The surface this antibody covers belongs to an antibiotic biosynthesis monooxygenase from Actinomycetes. It runs from the exposed face of a helix, through a short loop and onto a strand, with a second loop alongside. All structures and binding effects described here are computational predictions, with no experimental measurements behind them.

The target sequence is: MIVRMWEATIAPGRYDEAVEWVRRDLVKRALFTAGCMAAEILVHEGSPASVVLLTRWDVAPVFAEGPPDGMFVRARAQHLQTLRPDIA

The starting antibody Fv is: VH: QVQLVQSGAEVKKPGSSVKVSCKASGGSFSNSLVSWVRQAPGQGLEWMGGIVPNFDIANYAQKFQGRVTITADESTSTAYMELSSLRSEDTAVYYCARSLLFGPANLEIWGQGTMVTVSS VL: DIQMTQSPSTLSASVGDRVTITCRASRDVNSALAWYQQKPGKAPKLLIYLASRLQSGVPSRFSGSGSGTEFTLTISSLQPDDFATYYCQQQYSYEGYTFGGGTKVEIK

Here is the predicted structure of the unmutated complex.
Amino acid sequence: MIVRMWEATIAPGRYDEAVEWVRRDLVKRALFTAGCMAAEILVHEGSPASVVLLTRWDVAPVFAEGPPDGMFVRARAQHLQTLRPDIA
Amino acid sequence: QVQLVQSGAEVKKPGSSVKVSCKASGGSFSNSLVSWVRQAPGQGLEWMGGIVPNFDIANYAQKFQGRVTITADESTSTAYMELSSLRSEDTAVYYCARSLLFGPANLEIWGQGTMVTVSS
Amino acid sequence: DIQMTQSPSTLSASVGDRVTITCRASRDVNSALAWYQQKPGKAPKLLIYLASRLQSGVPSRFSGSGSGTEFTLTISSLQPDDFATYYCQQQYSYEGYTFGGGTKVEIK
Repeated sequence: MIVRMWEATIAPGRYDEAVEWVRRDLVKRALFTAGCMAAEILVHEGSPASVVLLTRWDVAPVFAEGPPDGMFVRARAQHLQTLRPDIA
Repeated sequence: QVQLVQSGAEVKKPGSSVKVSCKASGGSFSNSLVSWVRQAPGQGLEWMGGIVPNFDIANYAQKFQGRVTITADESTSTAYMELSSLRSEDTAVYYCARSLLFGPANLEIWGQGTMVTVSS
Repeated sequence: DIQMTQSPSTLSASVGDRVTITCRASRDVNSALAWYQQKPGKAPKLLIYLASRLQSGVPSRFSGSGSGTEFTLTISSLQPDDFATYYCQQQYSYEGYTFGGGTKVEIK
């Protein structure tokens, strides 16, 4: 299981627009890319505001988020491995 | 057992629209990616688009963008494909096919197909 | 759009033959490739997914291989039930899933 964590700082005054783009366009790209196992959007409505898209994959994804120019101050993606806690 | 049952054959005039239905039974509809694939007589398969009913998110092949609308009704477990501005080249069998939303996007369950004939 | 090129378009073979069909993608599709079998008047049937994984209920004489841009479907010993048309499909690009042009396997 691979988790792709895409995180971005939203440009001032563009929170609603950015969240809608993530909800409609970016999630669509993930859902229609083979191997996507889950999608979850996390937001922080602060100054600066931010958004995270977590997607889970059975095969390492090769897709780019491709945000519109000027919508985000910064963005980055990384692939994480899931680790089960050692309880026993 | 999951089955996809499509609406019956249609004969249409050029310039009109057609709406084909695809009803799922025997399984969860909300965890599906429902695709529409057409096949003109003697030709290959062509993916037109699909919908994820749980999220109400549709995606279309570039060739059909602007002419095709794909919708779903979760209460009836039915997906719909509407193709507008019909031409003779749109004469084809139209299939719906399903994959699990969270998995490989392979089309493992297919409807029986709906023949749409476009003629004057 | 990612173009998928299948070869050959038509193949004549006898029962017992080893049959190999190839599919080339115009861009890297990783392992996001499926193979389908279609008989006249019927809907396609999934054979192989993720390039090499056999769908449940499909005979083991079918196998798939490849990644990136080149893929093959192999039928190790052709049976009478295997005379059909075969399609590859990439499921990698959210911009649209595309099929190959098909390979018709005919009796020699």

Binder residues carry the prefix HC (heavy chain) or LC (light chain) and are numbered sequentially along each chain; residues without a prefix are the target's. At the outset, CDR-H2 lies against Val27, Lys28, Leu31 and Phe32 on the helix, while CDR-H3 reaches Leu31, Ala34 in the loop, and Met37 and Ala38 on the strand. CDR-L3 meets Arg29, Phe32, Ala34 and Val62. Each design is built on and compared with the incumbent, the best design so far.

The first design combines HC Gly50Val and HC Asn59Val. The glycine only grazes Phe32, while the asparagine lies against Lys28 and Phe32. The variant shows reduced predicted binding. Both valines pack on Phe32, but position 59 gives up Lys28, LC Tyr94 leaves Phe32, and HC Val52 leaves Leu31. Despite gains elsewhere, the added bulk seems to displace existing packing, and the pair is dropped.

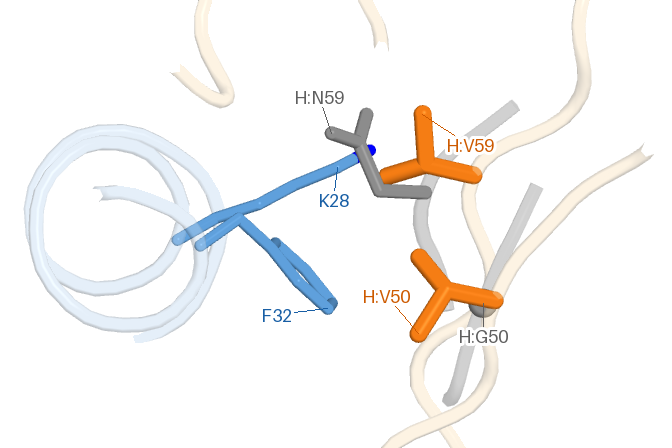
HC Asn59Val and HC Gly50Val beside Lys28 and Phe32, with old side chains gray, new ones orange and target residues blue. Each close-up shows one of several predicted models, with close polar atoms joined by dashes; the text follows the consensus of the predictions, so the two can differ.

HC Gly50Tyr comes next, with LC Tyr97Pro. The original LC Tyr97 both packs on Phe32 and hydrogen-bonds to its backbone. In the model, these changes render the binder far less sticky, and no reliable binding geometry emerges. Proline cannot reproduce the tyrosine's hydrogen bond, and a ring in place of glycine may crowd Phe32; either could be responsible.

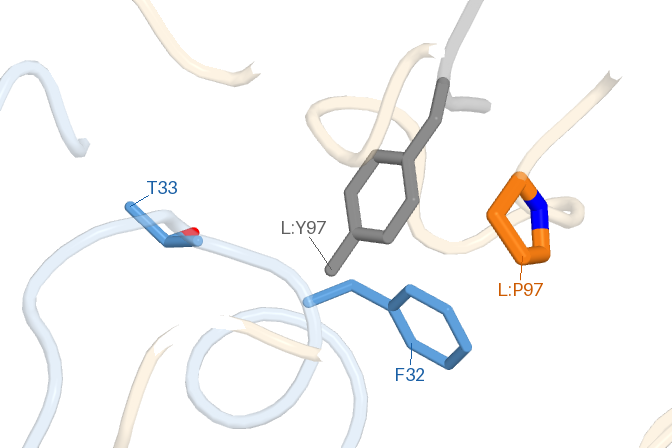
LC Tyr97Pro with Phe32 and Thr33.

HC Asn59Trp and HC Gly103Phe put aromatic rings where the asparagine meets Lys28 and Phe32 and where the glycine skims Gly35, Cys36 and Met37. The variant's affinity is estimated to be far below the incumbent's. Its position on the target is uncertain, but a plausible reading is that one or both sites lack room for so large a group.

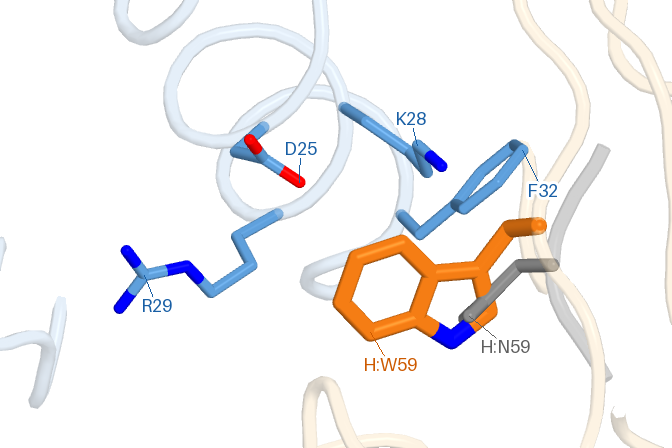
HC Asn59Trp amid Asp25, Lys28, Arg29 and Phe32.

Another design pairs HC Phe55Asn with HC Phe102Trp. The first phenylalanine rests on Leu31, the second on Met37 and Ala38. The predicted grip is looser than before, and the complex cannot be placed with confidence. Asparagine would leave Leu31 with less nonpolar cover, though this design alone cannot separate that effect from the larger ring at HC 102.

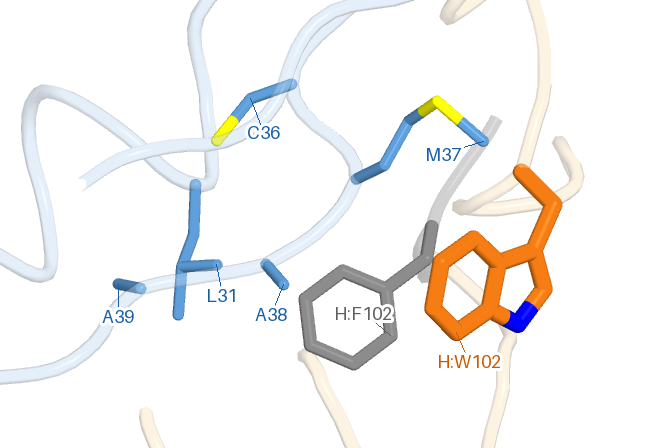
HC Phe102Trp near Leu31, Cys36, Met37, Ala38 and Ala39.

HC Leu33Pro and LC Tyr94Thr alter two neighbors of Phe32, the tyrosine also lying against Arg29. Relative to the incumbent, the variant is expected to bind worse. The proline makes no consistent contact, and the threonine keeps Phe32 but misses Arg29. HC Pro104 picks up Leu31 and Phe32, and LC Arg53 forms a salt bridge with Asp58, yet these apparently do not repay the shortened side chains.

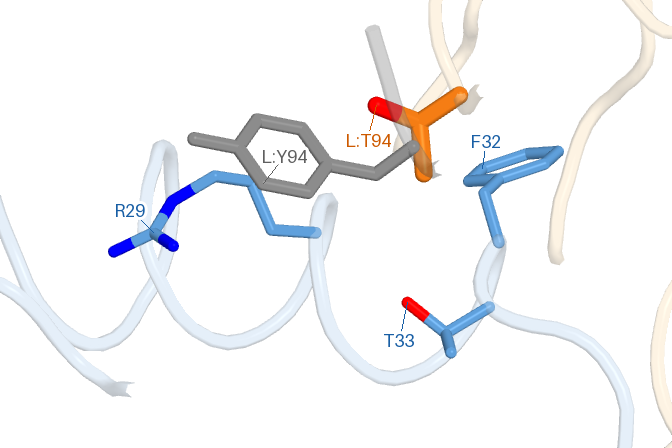
LC Tyr94Thr with Arg29, Phe32 and Thr33.

HC Phe102Trp returns at the strand, now with HC Asp56Gln, whose aspartate only brushes Arg24. Predicted binding is essentially unchanged, so the starting antibody remains the incumbent. The glutamine has no lasting contact, while the tryptophan spreads over Leu31, Cys36, Met37 and Ala38. This site evidently can house a larger nonpolar ring, which suggests that HC Phe55Asn is the costlier half of the earlier pair.

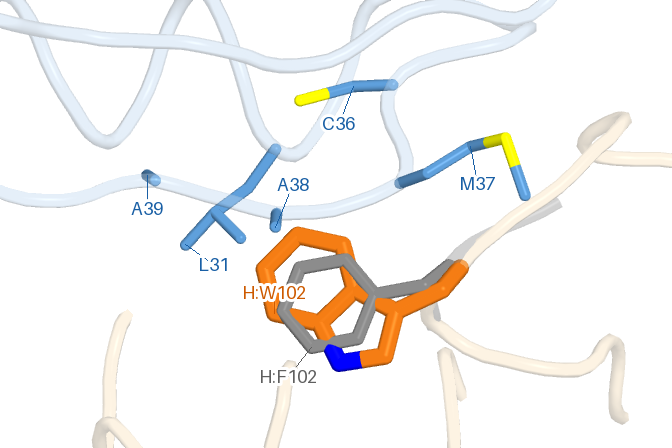
HC Phe102Trp against Leu31, Cys36, Met37, Ala38 and Ala39.

HC Gly50Lys and HC Ile51Leu change adjacent residues that each make only glancing contact with Phe32. The modelled binder becomes far less sticky and finds no dependable placement. Lysine would bring both length and charge into a seemingly tight, nonpolar spot. That fits the other substitutions at HC 50, although the leucine may also contribute.

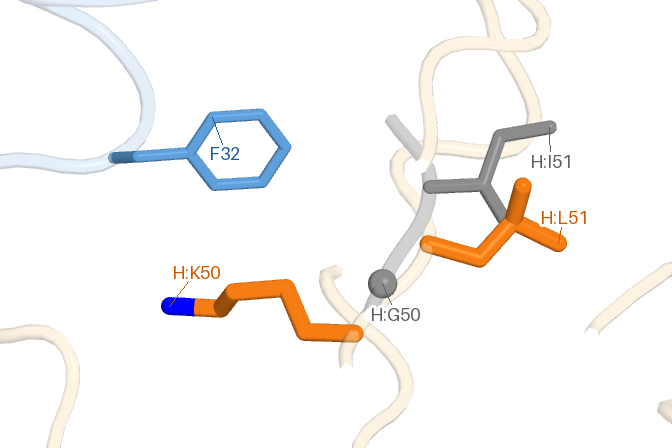
HC Gly50Lys and HC Ile51Leu beside Phe32.

Within CDR-H3, HC Gly103Ser is combined with HC Asn106Pro. The glycine skims Gly35 through Met37, and the asparagine has no regular partner on the target. Affinity is estimated to be higher than the incumbent's, and both changes are carried forward. The serine merely grazes Cys36 and the proline makes no steady contact. However, HC Pro104 now packs on Met37 and LC Leu50 on Ala34 and Asp58, while LC Tyr92 stops packing on Val62. The benefit is probably indirect: proline restricts the backbone and may hold the loop in a suitable shape.

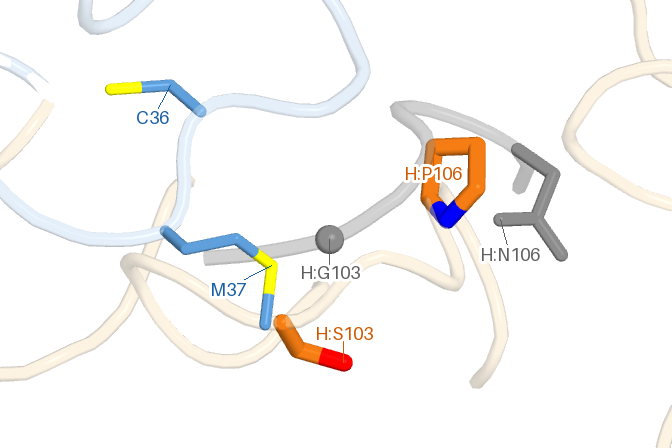
HC Gly103Ser and HC Asn106Pro with Cys36 and Met37.

On this new incumbent, HC Ile57Gln is paired with LC Asn30Leu. The isoleucine packs on Val27 and Lys28, and the asparagine hydrogen-bonds to the backbone of Ala60. The computed grip is much looser, with no trustworthy arrangement of the complex. Each change likely mismatches its site, placing an amide against nonpolar helix surface and a hydrocarbon where a hydrogen bond is needed.

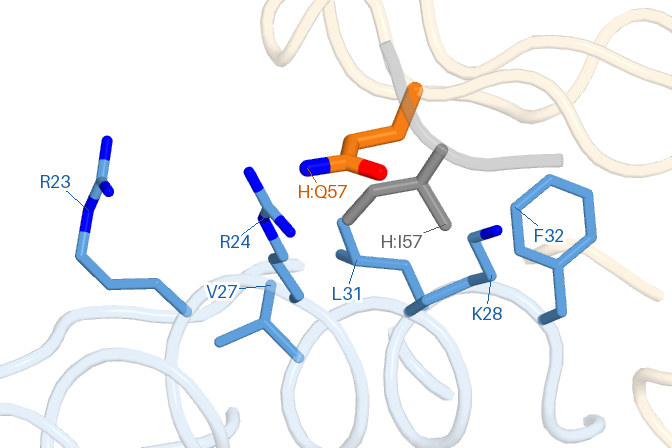
HC Ile57Gln near Val27, Lys28, Leu31 and Phe32.

HC Phe102Tyr adds a hydroxyl to a ring that now covers Leu31 and Cys36 through Ala39, while LC Asn30Asp puts a charge on the partner of Ala60. The variant is predicted to bind far worse than the incumbent. The tyrosine retains only Met37, and the aspartate lies against Val62 without the hydrogen bond. HC Trp47 also loses Phe32, HC Pro104 loses Met37, and LC Leu50 loses Ala34. Since tryptophan can fit at HC 102, the hydroxyl's position or polarity is a likelier problem than size, though the aspartate may share the blame.

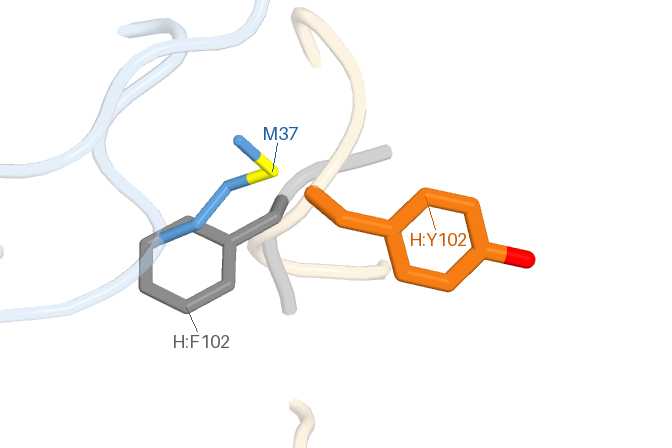
HC Phe102Tyr with Met37, the old binder laid onto the new pose.

HC Phe102Asp replaces the same ring, accompanied by LC Gln91Leu at a residue whose backbone hydrogen-bonds to that of Ala34. The variant shows sharply reduced predicted binding. The aspartate scarcely reaches Met37, the leucine only brushes Ala34, and the same three surrounding contacts disappear. A short carboxylate is presumably a poor cover for this nonpolar patch. The loss at Ala34 suggests that even a backbone bond depends on how side chains seat the loop.

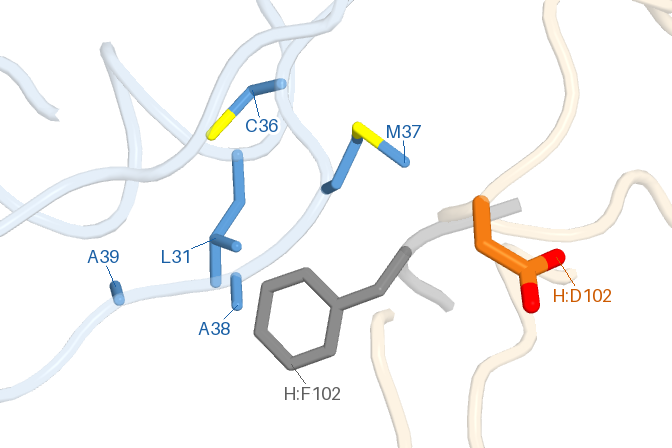
HC Phe102Asp with Leu31, Cys36, Met37, Ala38 and Ala39.

HC Leu33Asn and HC Ile57Ser substitute polar groups for the leucine on Phe32 and the isoleucine on Val27 and Lys28. Together they make the binder far less sticky in the calculation, leaving its placement unresolved. Both remove hydrocarbon from the helix face, which probably needs that cover, as the earlier changes at these positions also suggest.

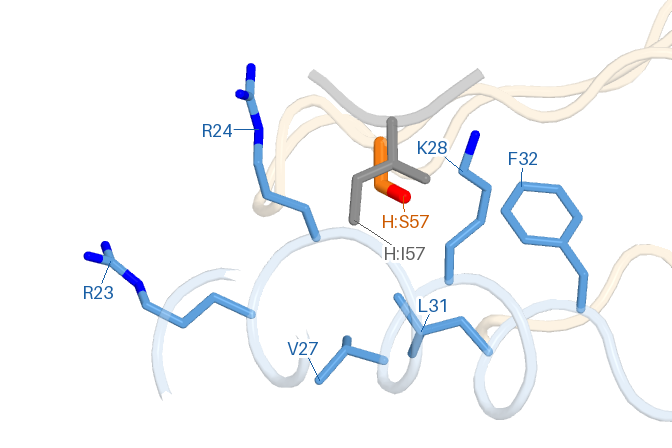
HC Ile57Ser near Val27, Lys28, Leu31 and Phe32.

In the light chain, LC Ser31Lys is joined by LC Tyr94Met. The serine has no stable contact, whereas the tyrosine in this incumbent packs on Arg29 and hydrogen-bonds to Glu65. Estimated affinity falls below the incumbent's. The lysine reaches Val59 and the methionine lies along Lys28 and Arg29, but the Glu65 bond is gone, as are the LC Tyr92 bond to the Thr33 backbone and HC Trp47's contact with Phe32. The new packing seems not to make up for these losses.

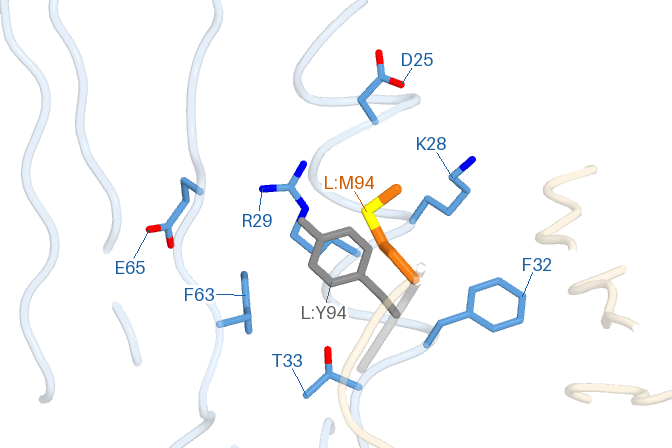
LC Tyr94Met among Lys28, Arg29, Phe32 and Glu65.

HC Phe55Tyr adds a hydroxyl to the ring on Val27 and Leu31, and LC Tyr94Phe removes the one directed at Glu65. The modelled grip is looser than before. HC Tyr55 hydrogen-bonds to the backbone of Ala39 but leaves Val27, and LC Phe94 packs on Arg29 and Phe32 without the Glu65 bond. HC Phe102 loses Ala38, HC Pro104 loses Met37, and HC Trp47 loses Phe32. The new hydrogen bond may come at the price of a shifted fit.

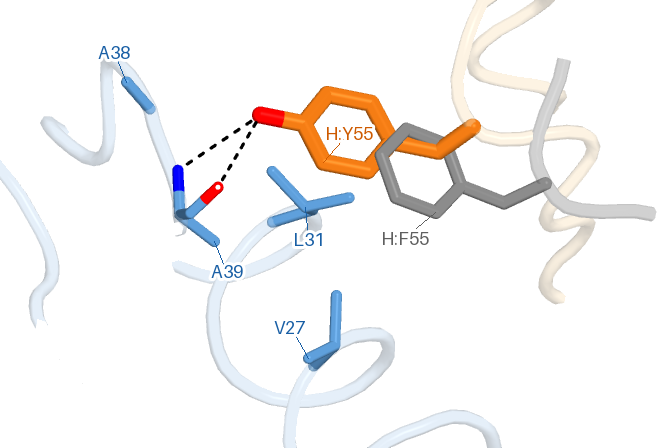
HC Phe55Tyr with Val27, Leu31, Ala38 and Ala39.

HC Gly50Tyr reappears beside Phe32, this time with LC Tyr94His at the Arg29 and Glu65 contact. Relative to the incumbent, the prediction is for far worse binding, and no convincing complex forms. Histidine has a shorter reach than tyrosine, but the resemblance to the other HC Gly50Tyr design points toward crowding at HC 50.

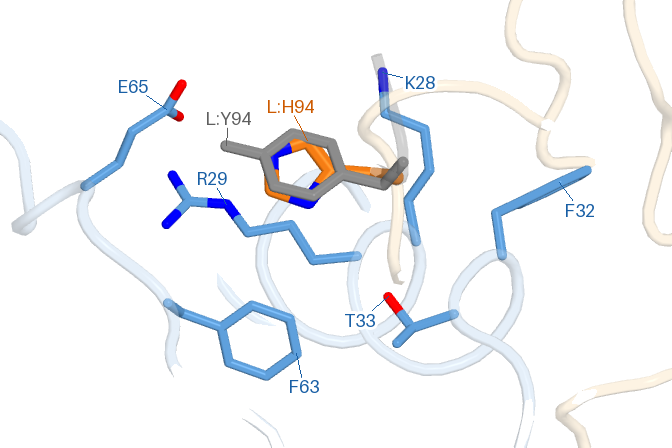
LC Tyr94His near Arg29, Phe32 and Glu65, the variant laid onto the earlier design's pose.

HC Ser103Gly restores the original glycine where serine grazes Cys36, and HC Ala105Leu enlarges a residue that has no steady contact in the incumbent. The variant shows improved predicted binding and becomes the incumbent. The glycine's backbone hydrogen-bonds to those of Gly35 and Cys36, and the leucine packs on Phe32, Thr33 and Ala34. HC Trp47, HC Pro104 and LC Leu50 give up their contacts with Phe32, Met37 and Ala34, respectively. Leucine plausibly fills space that alanine leaves open while glycine lets the backbones approach, though their shares cannot be separated.

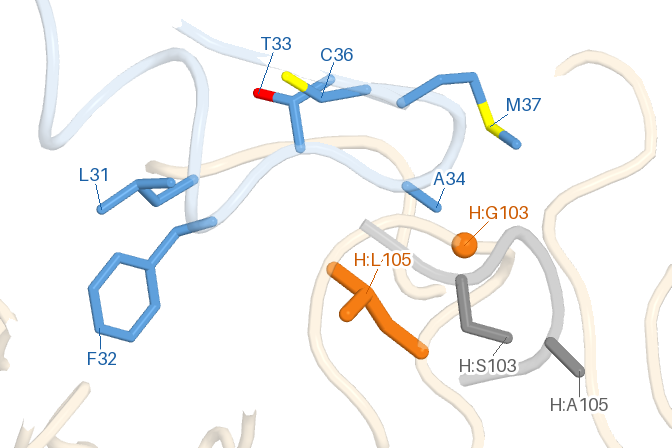
HC Ser103Gly and HC Ala105Leu against Phe32, Thr33, Ala34 and Cys36.

HC Phe102Asp and LC Tyr94Asp replace two rings, the first covering Leu31 and Cys36 through Ala38, the second now touching Arg29, Phe32 and Phe63. The binder is predicted to be far less sticky, with no well-defined position on the target. Although aspartate might in principle pair with Arg29, it probably cannot replace aromatic packing at either site.

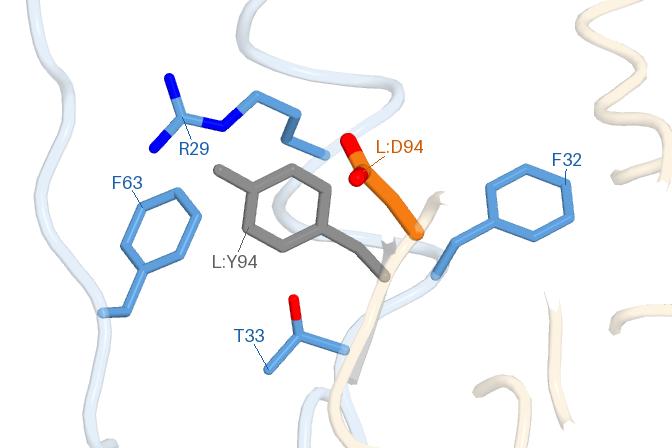
LC Tyr94Asp with Arg29, Phe32, Thr33 and Phe63.

HC Val52Arg and LC Tyr97Leu change the valine on Leu31 and Phe32 and the tyrosine that packs on and hydrogen-bonds to Phe32. Affinity is estimated to be far below the incumbent's, and the geometry is again uncertain. Arginine likely suits the compact nonpolar site poorly, and leucine, like proline before it, lacks the tyrosine's hydroxyl.

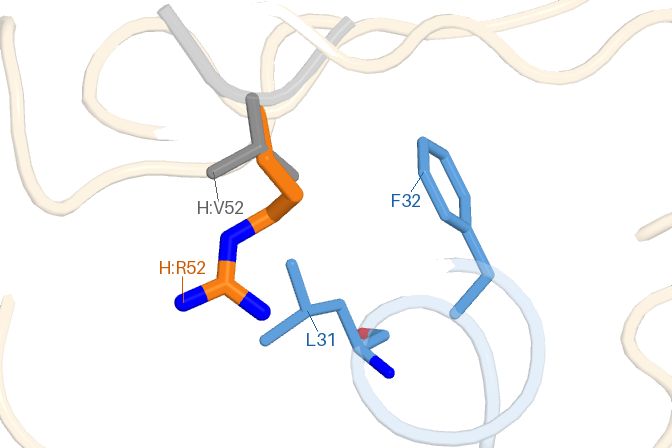
HC Val52Arg beside Leu31 and Phe32, the variant laid onto the earlier design's pose.

The best design overall differs from the start only by HC Ala105Leu and HC Asn106Pro. It is predicted to bind far better than the starting antibody, although confidence in its modelled interface is only moderate.

Its sequence is: VH: QVQLVQSGAEVKKPGSSVKVSCKASGGSFSNSLVSWVRQAPGQGLEWMGGIVPNFDIANYAQKFQGRVTITADESTSTAYMELSSLRSEDTAVYYCARSLLFGPLPLEIWGQGTMVTVSS VL: DIQMTQSPSTLSASVGDRVTITCRASRDVNSALAWYQQKPGKAPKLLIYLASRLQSGVPSRFSGSGSGTEFTLTISSLQPDDFATYYCQQQYSYEGYTFGGGTKVEIK

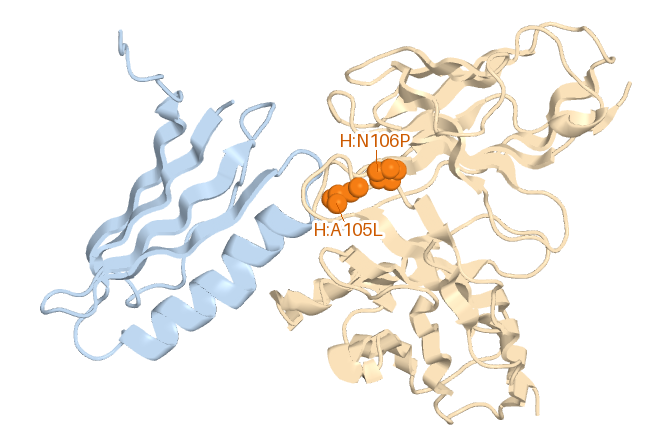
The whole final complex, with the target pale blue, the binder pale orange and the side chains that differ from the start as orange spheres.

The predictions favor a binder that encloses Leu31 and Phe32 in close-fitting, mostly nonpolar side chains: aliphatic residues at HC 33, 52, 57 and 105, phenylalanine at HC 55, and tyrosines at LC 94 and 97, the latter bonding to the Phe32 backbone. The patch around Met37 suits phenylalanine at HC 102, with tryptophan apparently tolerated. The intervening loop offers backbone hydrogen bonds to LC Gln91 and HC Gly103, and the models prefer a small residue at HC 103, with proline at HC 106 perhaps steadying CDR-H3. They disfavor any side chain tried at HC 50, replacement of the asparagines at HC 59 and LC 30, and charged or small polar groups in place of the nonpolar cover. Because the changes come in pairs, each single-position preference remains an inference.